# A nanobody against a DUF5348 domain

A tyrosine in a surface loop was the landmark of this site on the target, a DUF5348 domain-containing protein from Paenibacillaceae. All structures and binding outcomes described here were computed, and none was measured.

Target sequence: MKSPKTTKATFILKYDNGIDRWGYPLDNEDWSKDYFHCGDVFLLKIGEQMLKCHIEMDNDWYIISGNQRFRLHPREHYEIIIL

Starting nanobody: QVQLQESGGGLVMTGGSLRLSCAVSGRNTHFVIMAWFRQAPGKEREFVSGMEIRERTTYSADSVKDRFTISRDKTKNTVYLQMNSLKPEDTAVYYCAATNTLVGDWDELLGVIEYWGQGTQVTVSS

This is the structural model for those sequences.
Amino acid sequence: MKSPKTTKATFILKYDNGIDRWGYPLDNEDWSKDYFHCGDVFLLKIGEQMLKCHIEMDNDWYIISGNQRFRLHPREHYEIIIL
Amino acid sequence: QVQLQESGGGLVMTGGSLRLSCAVSGRNTHFVIMAWFRQAPGKEREFVSGMEIRERTTYSADSVKDRFTISRDKTKNTVYLQMNSLKPEDTAVYYCAATNTLVGDWDELLGVIEYWGQGTQVTVSS
């Protein structure tokens, strides 16, 4: 705890191909079964901004923010904040 | 939601040992900091020992260092407090605590705790 200020920790959103779910493990091997369900909300980091969104599944996984949706790409990692 | 459930408290003689457990259950159960606090009758809640989970580093208050050790079993998503060489002054309700808010030092941790357990009583007799 050496941060000079109060900040929310970030996690890496990753795809688990074995169960077809997205989660945010503590490290490469610690998934602890905290996988997202449809409708779950989080903040997604895009560049310097945070986008509030929810995750959904319809053929593929995607996120929705307002009227826009974006496909989640299984080999990409995304930086998020858990709400 | 997240639930923290302490267990392992009880009555023990001076010089004895206890191991407290804190099981984490529910949704969104990953935290970057978990810690133990305690509160004796008539006193303020105080930090005992904490862990930066991703870094796997630990820190304990001076009054309990060398006697208490915090550890984690990630397969059970459970954090422990091993308490050795117990003294009557260790008598308190012990609380498990968790947060995803980072602070500059452990003295600031109490103010950013997001989840508390219900507490477990530890009583050390002479």
């Amino acid at each position: 705890m050496k941060s000079p200020k109060t900040t929310k920790a970030t996690f890496i959103l990753k795809y688990d191909n074995g169960i077809d779910r997205w989660g945010y493990p503590l490290d490469n091997e610690d998934w602890s079964k905290d996988y997202f369900h449809c409708g779950d909300v989080f903040l997604l980091k895009i560049g310097e901004q945070m986008l509030k969104c929810h995750i959904e599944m319809d053929n593929d996984w995607y996120i929705i923010s307002g009227n826009q949706r974006f496909r989640l790409h299984p080999r990409e990692h995304y930086e998020i904040i858990i709400l | 939601q997240v639930q923290l459930q302490e267990s392992g408290g009880g009555l023990v003689m001076t010089g004895g040992s206890l191991r407290l457990s804190c099981a984490v259950s529910g949704r969104n159960t990953h935290f970057v900091i978990m810690a133990w606090f305690r509160q004796a009758p008539g006193k303020e809640r105080e930090f005992v020992s904490g862990m930066e989970i991703r870094e796997r580093t630990t820190y304990s208050a001076d009054s309990v260092k060398d006697r208490f050790t915090i550890s984690r079993d990630k397969t059970k998503n459970t954090v422990y407090l091993q308490m050795n060489s117990l003294k009557p002054e260790d008598t308190a309700v012990y609380y498990c605590a968790a947060t995803n808010t980072l602070v500059g030092d452990w003295d600031e941790l109490l103010g950013v705790i997001e989840y508390w357990g219900q507490g477990t009583q530890v009583t050390v007799s002479s």

Numbering is sequential along each chain and follows no antibody scheme. Initially, the binder's CDR1 lay against that tyrosine, target Tyr24, while CDR2 reached target Leu26 and CDR3 paired with the target backbone at Thr7 and Ala9. Each mutant was built on, and compared with, the best design so far, called the incumbent.

## CDR1 and the flanking charges

Predicted affinity for the Thr29Ser/Arg54Ile mutant went down. Binder Thr29 had hydrogen-bonded to target Asp34, and binder Arg54 had bonded to the backbone of target Thr10 while leaning on target Leu26. An isoleucine side chain cannot donate such a bond, a plausible cost, but the mutant could not be placed reliably on the target.

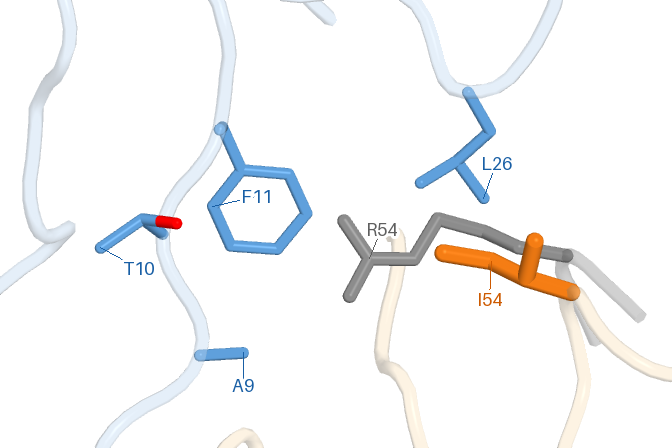
Arg54Ile, with the old side chain in gray, the new one in orange, and target Ala9, Thr10, Phe11 and Leu26 in blue. Throughout, dashed lines are the polar contacts of just the one model drawn; the text counts only contacts that most of the models share.

Arg27Tyr/Val103Ala/Glu114Asp was modelled as a likely poorer binder than the incumbent. Binder Arg27 and Glu114 had formed salt bridges with target Asp40 and Lys8, respectively, whereas binder Val103 only grazed the surface. No dependable complex emerged, but tyrosine lacks the charge and aspartate has less reach, so either bridge may have suffered.

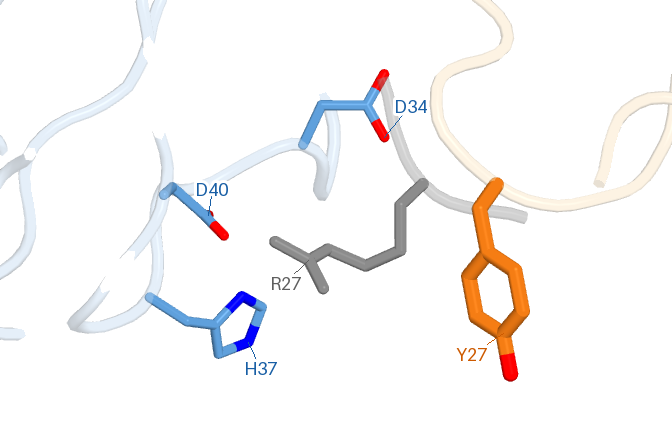
Arg27Tyr beside target Asp34, His37 and Asp40.

The Thr29Lys/His30Gln mutant seemed, in the model, to have higher affinity than the incumbent. Binder Lys29 gave up the threonine's side-chain bond to target Asp34 but kept the one from its own backbone. Binder His30 had hydrogen-bonded to target Tyr24 and Ser32. Glutamine lost those bonds, stayed against target Tyr24 and Leu26, and reached target Phe11. Its flexibility may have allowed a better fit, although neither replacement was tested alone. Both were carried forward.

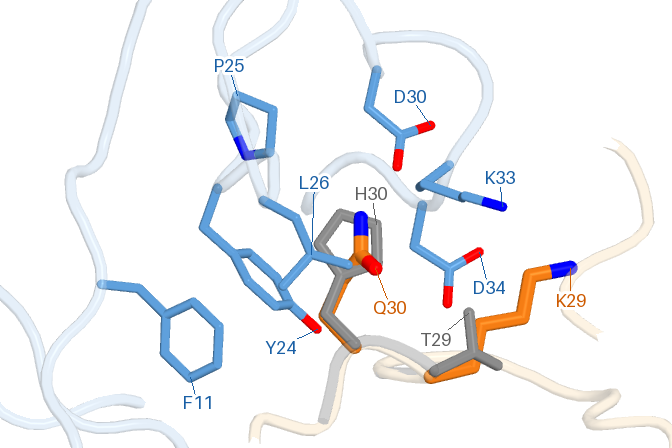
His30Gln and Thr29Lys among target residues including Phe11, Tyr24, Leu26 and Asp34.

## Along the target's Thr7 to Phe11 stretch

The model reported severely impaired binding for Arg54Tyr/Leu102Ile. Binder Leu102 had paired its backbone with target Thr7 and rested on target Ala9. Isoleucine branches closer to the backbone and could crowd that pairing, while tyrosine might miss the arginine's bond to target Thr10. Without a credible complex, these possibilities could not be separated.

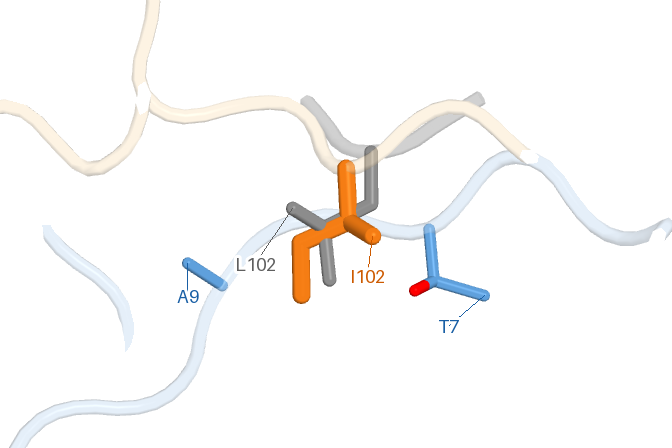
Leu102Ile beside target Thr7 and Ala9.

Per the model, Val32Thr/Ile33Leu/Glu114Pro probably lowered affinity sharply. Binder Val32 had sat against target Ala9 and Phe11, whereas binder Ile33 made no lasting contact. Threonine would bring a hydroxyl onto a nonpolar patch, and proline would remove the bridge to target Lys8 while constraining the backbone. The mutant's own contacts remained uncertain.

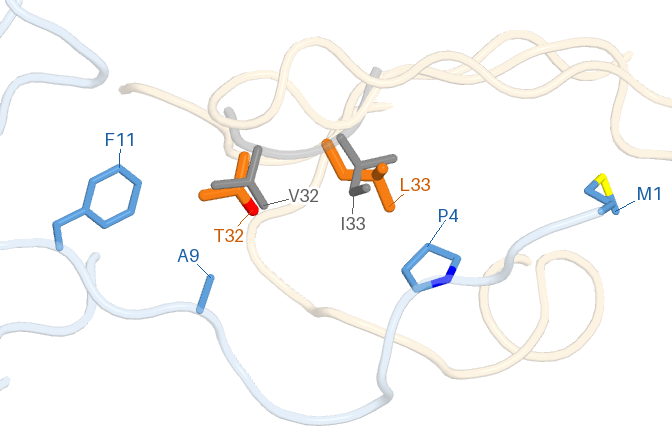
Val32Thr and Ile33Leu with target Met1, Pro4, Ala9 and Phe11.

Predicted affinity fell steeply for Arg27Leu/Asn100Tyr/Asp105Asn. Binder Arg27 had engaged target His37 and Asp40, and binder Asn100 had paired with the backbone of target Ala9 beside target Phe11. Binder Asp105 had no steady partner. No trustworthy arrangement was found, perhaps because leucine cannot make the salt bridge or because tyrosine was too bulky so near the paired backbones.

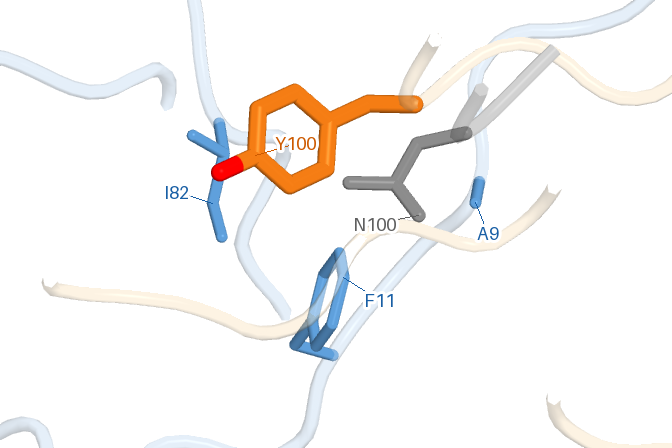
Asn100Tyr near target Ala9, Phe11 and Ile82.

Asn100Ser/Leu102Phe was expected to be a far poorer binder than the incumbent. Both original residues had made backbone bonds to the target, and the mutant could not be positioned with confidence. Such bonds can in principle survive a side-chain change, so the cause may have been packing, with serine too small to cover target Phe11.

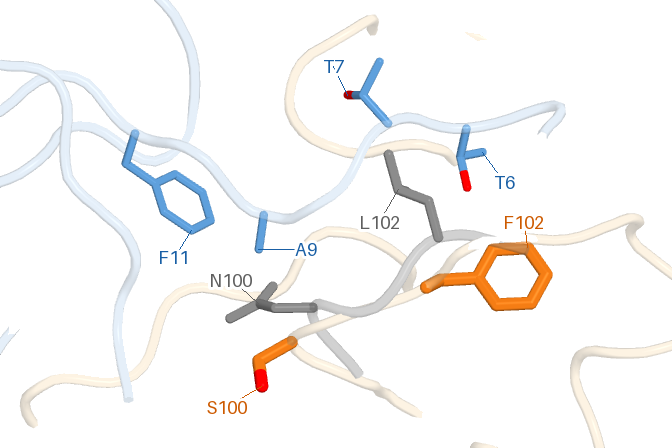
Leu102Phe and Asn100Ser along target Thr6, Thr7, Ala9 and Phe11.

Computed affinity appeared much lower for Phe31Glu/Leu102Asn than for the incumbent. Binder Phe31 had only brushed target Leu26, though it may have supported its own loop. Asparagine would offer target Ala9 a polar amide in place of leucine's hydrocarbon. Both explanations were conjecture, since no convincing complex formed.

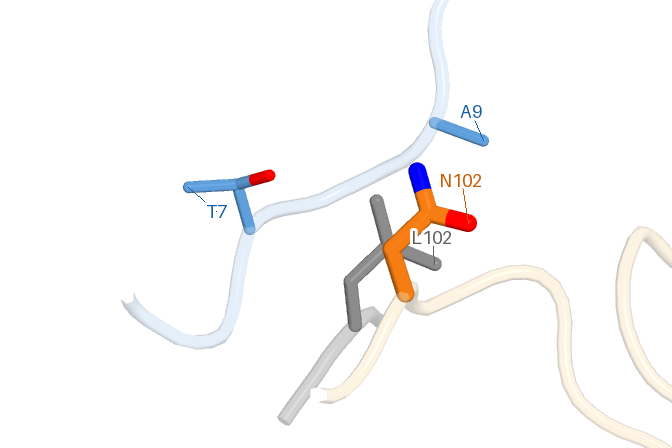
Leu102Asn next to target Thr7 and Ala9.

## Around target Tyr24, Phe11 and Lys5

Model output for Lys29Arg/Ile53Asp indicated impaired binding. Binder Arg29 exchanged the backbone bond to target Asp34 for one to target Tyr24, and reached target Ile82 and Leu83. Binder Asp53 settled against target Leu26, which isoleucine had hardly met, while binder Arg54 lost its contact there. A carboxylate beside a leucine may have cost more than the added contacts returned.

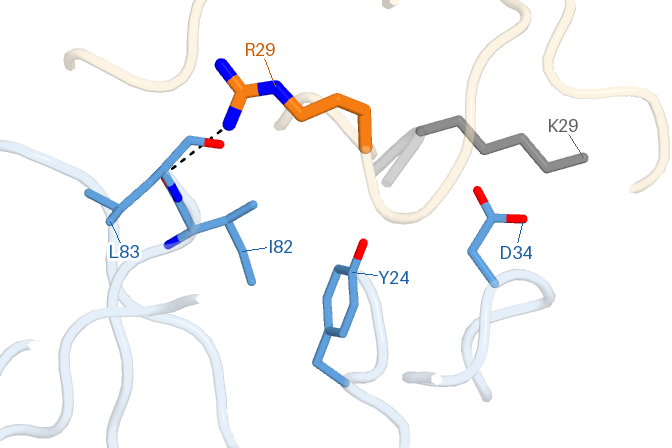
Lys29Arg with target Tyr24, Asp34, Ile82 and Leu83.

According to the model, Val32Asn/Gly104Ser probably cut affinity greatly. Binder Gly104 had only skimmed target Lys5, whereas binder Val32 had covered target Ala9 and Phe11. As with threonine earlier, a polar residue at position 32 came with an unresolved complex, suggesting that this patch preferred hydrocarbon.

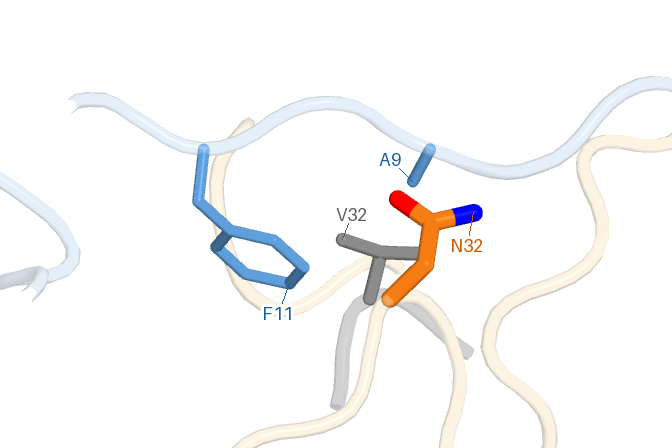
Val32Asn facing target Ala9 and Phe11.

Predicted affinity for Asn28Phe/Gly104Ser/Glu108Asp went up. Binder Asn28 had hydrogen-bonded to target Tyr24. Phenylalanine instead nestled among target Tyr24, Phe36, Asp40 and Ile82, a largely aromatic and aliphatic setting suited to a ring, and its backbone bonded to target Asp34. Binder Ser104 extended the backbone pairing to target Lys5, while binder Asp108 found no consistent partner.

Nearby, binder Arg27 traded its hydrogen bond to target His37 for one to the backbone of target Tyr35, and binder Gln30 gained a bond to the backbone of target Tyr24. Credit could not be divided, but the presence of Ser104 here made Val32Asn the likelier culprit in the preceding mutant. All three replacements entered the incumbent.

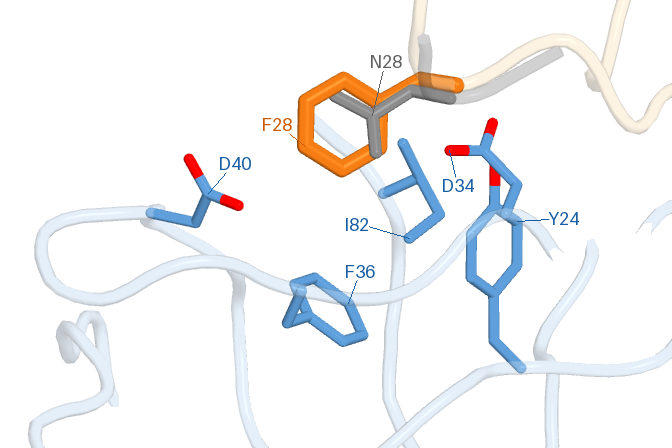
Asn28Phe among target Tyr24, Asp34, Phe36, Asp40 and Ile82.

## Target Ala9 and the Leu26 loop

Ile53Leu/Leu102Phe was modelled as a much poorer binder than the incumbent. Binder Phe102 kept leucine's contacts with target Thr7 and Ala9, while binder Leu53 lost isoleucine's faint touch on target Leu26 and Asp30. CDR3 gained contacts with target Lys5 and Thr6, but binder Gln30 lost its bond to the backbone of target Ser32, and binder Val32 and Lys74 left target Phe11 and Asp30, respectively. The binder may have shifted, though the contacts did not readily explain so large a drop.

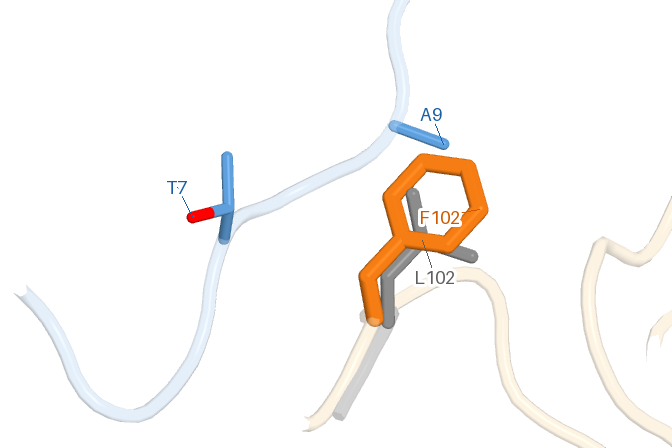
Leu102Phe beside target Thr7 and Ala9.

The Lys29Ala/Leu102Phe mutant seemed to have lower computed affinity than the incumbent. Binder Phe102 again preserved the local contacts. The backbone of binder Lys29 had by now been bonding to target Tyr24 and Asp34, but alanine scarcely reached the latter, and binder Gln30 lost its bonds to the target backbone at Tyr24 and Ser32. The long side chain may have helped to seat CDR1.

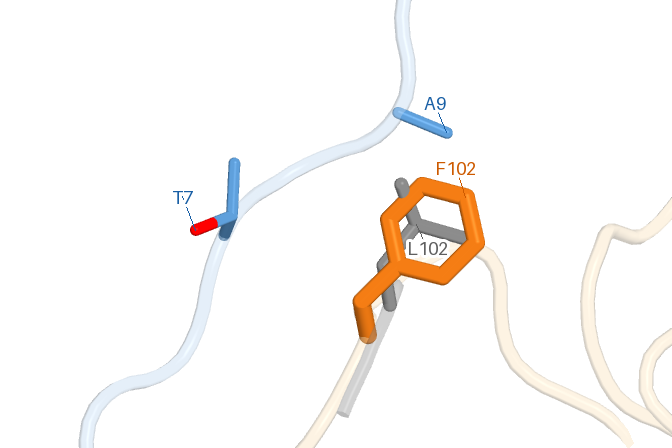
Leu102Phe with target Thr7 and Ala9.

The model returned essentially unaltered binding for Gln30Asn/Glu55Lys/Asp107Ser. The shorter amide still hydrogen-bonded to target Tyr24 and Ser32 and lay against target Leu26, apparently doing much of glutamine's job. Binder positions 55 and 107 had no persistent contact before or after, which may explain why their charge changes were tolerated. The incumbent was retained.

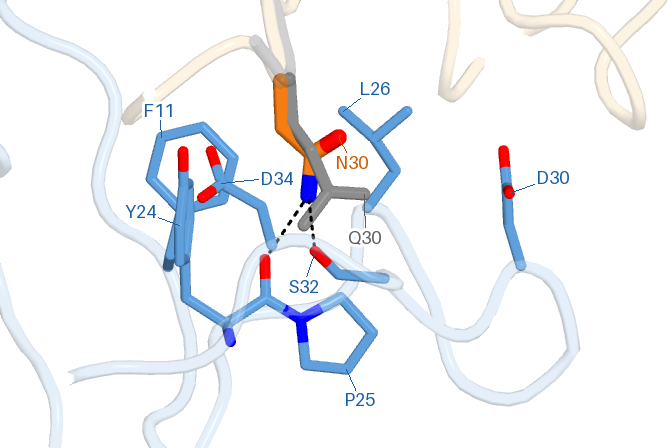
Gln30Asn among target residues including Tyr24, Leu26 and Ser32.

Per the model, Gln30Asn/Leu102Phe probably left affinity about the same, and the incumbent stayed. Binder Asn30 and Phe102 each repeated their earlier contacts. Phenylalanine therefore looked acceptable at position 102, which shifted suspicion to its previous companions, Asn100Ser, Ile53Leu and Lys29Ala, although none was tested alone.

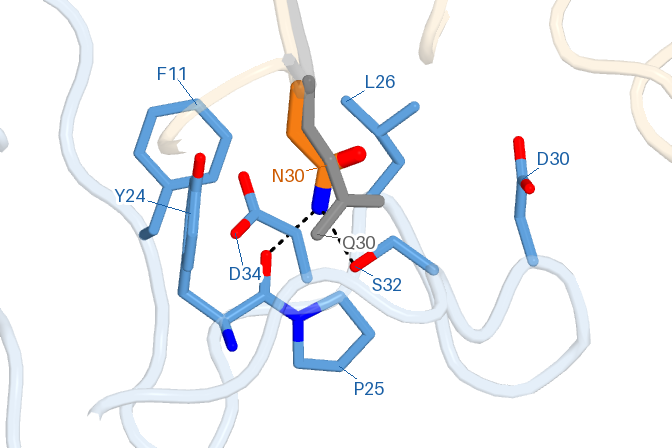
Gln30Asn with target residues including Phe11, Tyr24, Leu26 and Ser32.

Predicted affinity for Phe31Leu/Arg54Tyr/Glu114Thr dropped sharply. Binder Phe31 had been marginal at target Leu26, but binder Arg54 had bonded to target Thr10 and binder Glu114 had paired with target Lys8. No reliable complex was obtained. Loss of these charged side chains was a reasonable explanation, consistent with the other mutants that altered them.

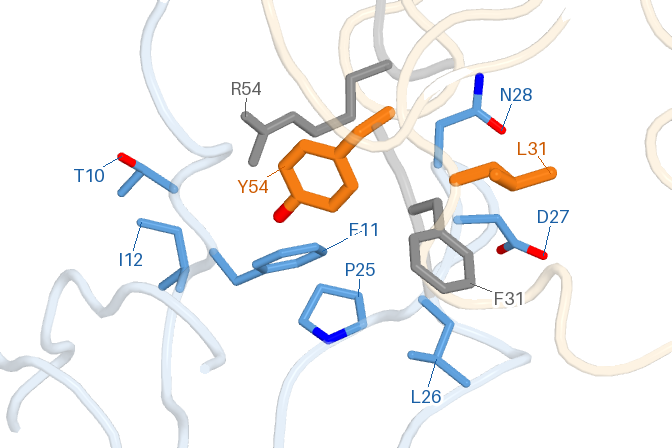
Arg54Tyr and Phe31Leu near target residues including Thr10, Phe11, Pro25 and Leu26.

## The whole interface

The best design carried Asn28Phe/Thr29Lys/His30Gln/Gly104Ser/Glu108Asp. It was predicted to bind far better than the starting nanobody, with moderate confidence in the modelled interface.

Final sequence: QVQLQESGGGLVMTGGSLRLSCAVSGRFKQFVIMAWFRQAPGKEREFVSGMEIRERTTYSADSVKDRFTISRDKTKNTVYLQMNSLKPEDTAVYYCAATNTLVSDWDDLLGVIEYWGQGTQVTVSS

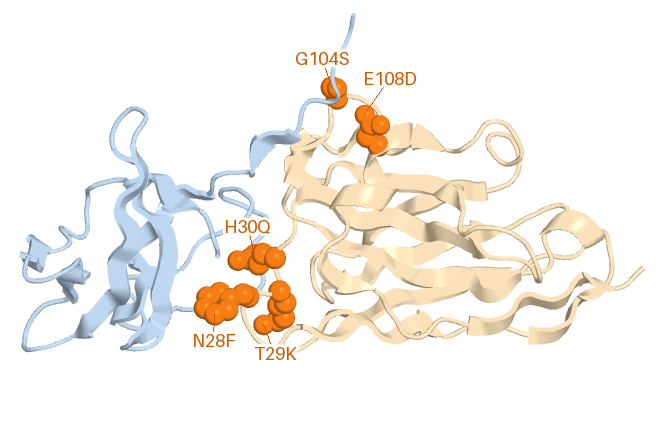
The final complex, with the target in pale blue, the binder in pale orange and the side chains that differ from the start as orange spheres.

In CDR1, the predictions favored an aromatic ring at binder position 28 against target Tyr24, Phe36 and Ile82, followed by lysine at 29 and either glutamine or asparagine at 30. A small nonpolar side chain at binder position 32 suited target Ala9 and Phe11. In CDR3, they favored backbone pairing with target Ala9, Thr7 and Lys5, supplied by binder Asn100, leucine or phenylalanine at 102, and Ser104. Around these contacts, binder Arg27, Arg54 and Glu114 met target Asp40, the backbone of target Thr10 and target Lys8, respectively.

The predictions disfavored mutants that replaced those charged residues, put polar side chains at binder positions 32 or 102, or disturbed binder Phe31, Ile53 or Asn100. Because every mutant combined several replacements, each of these single-position preferences remained an inference.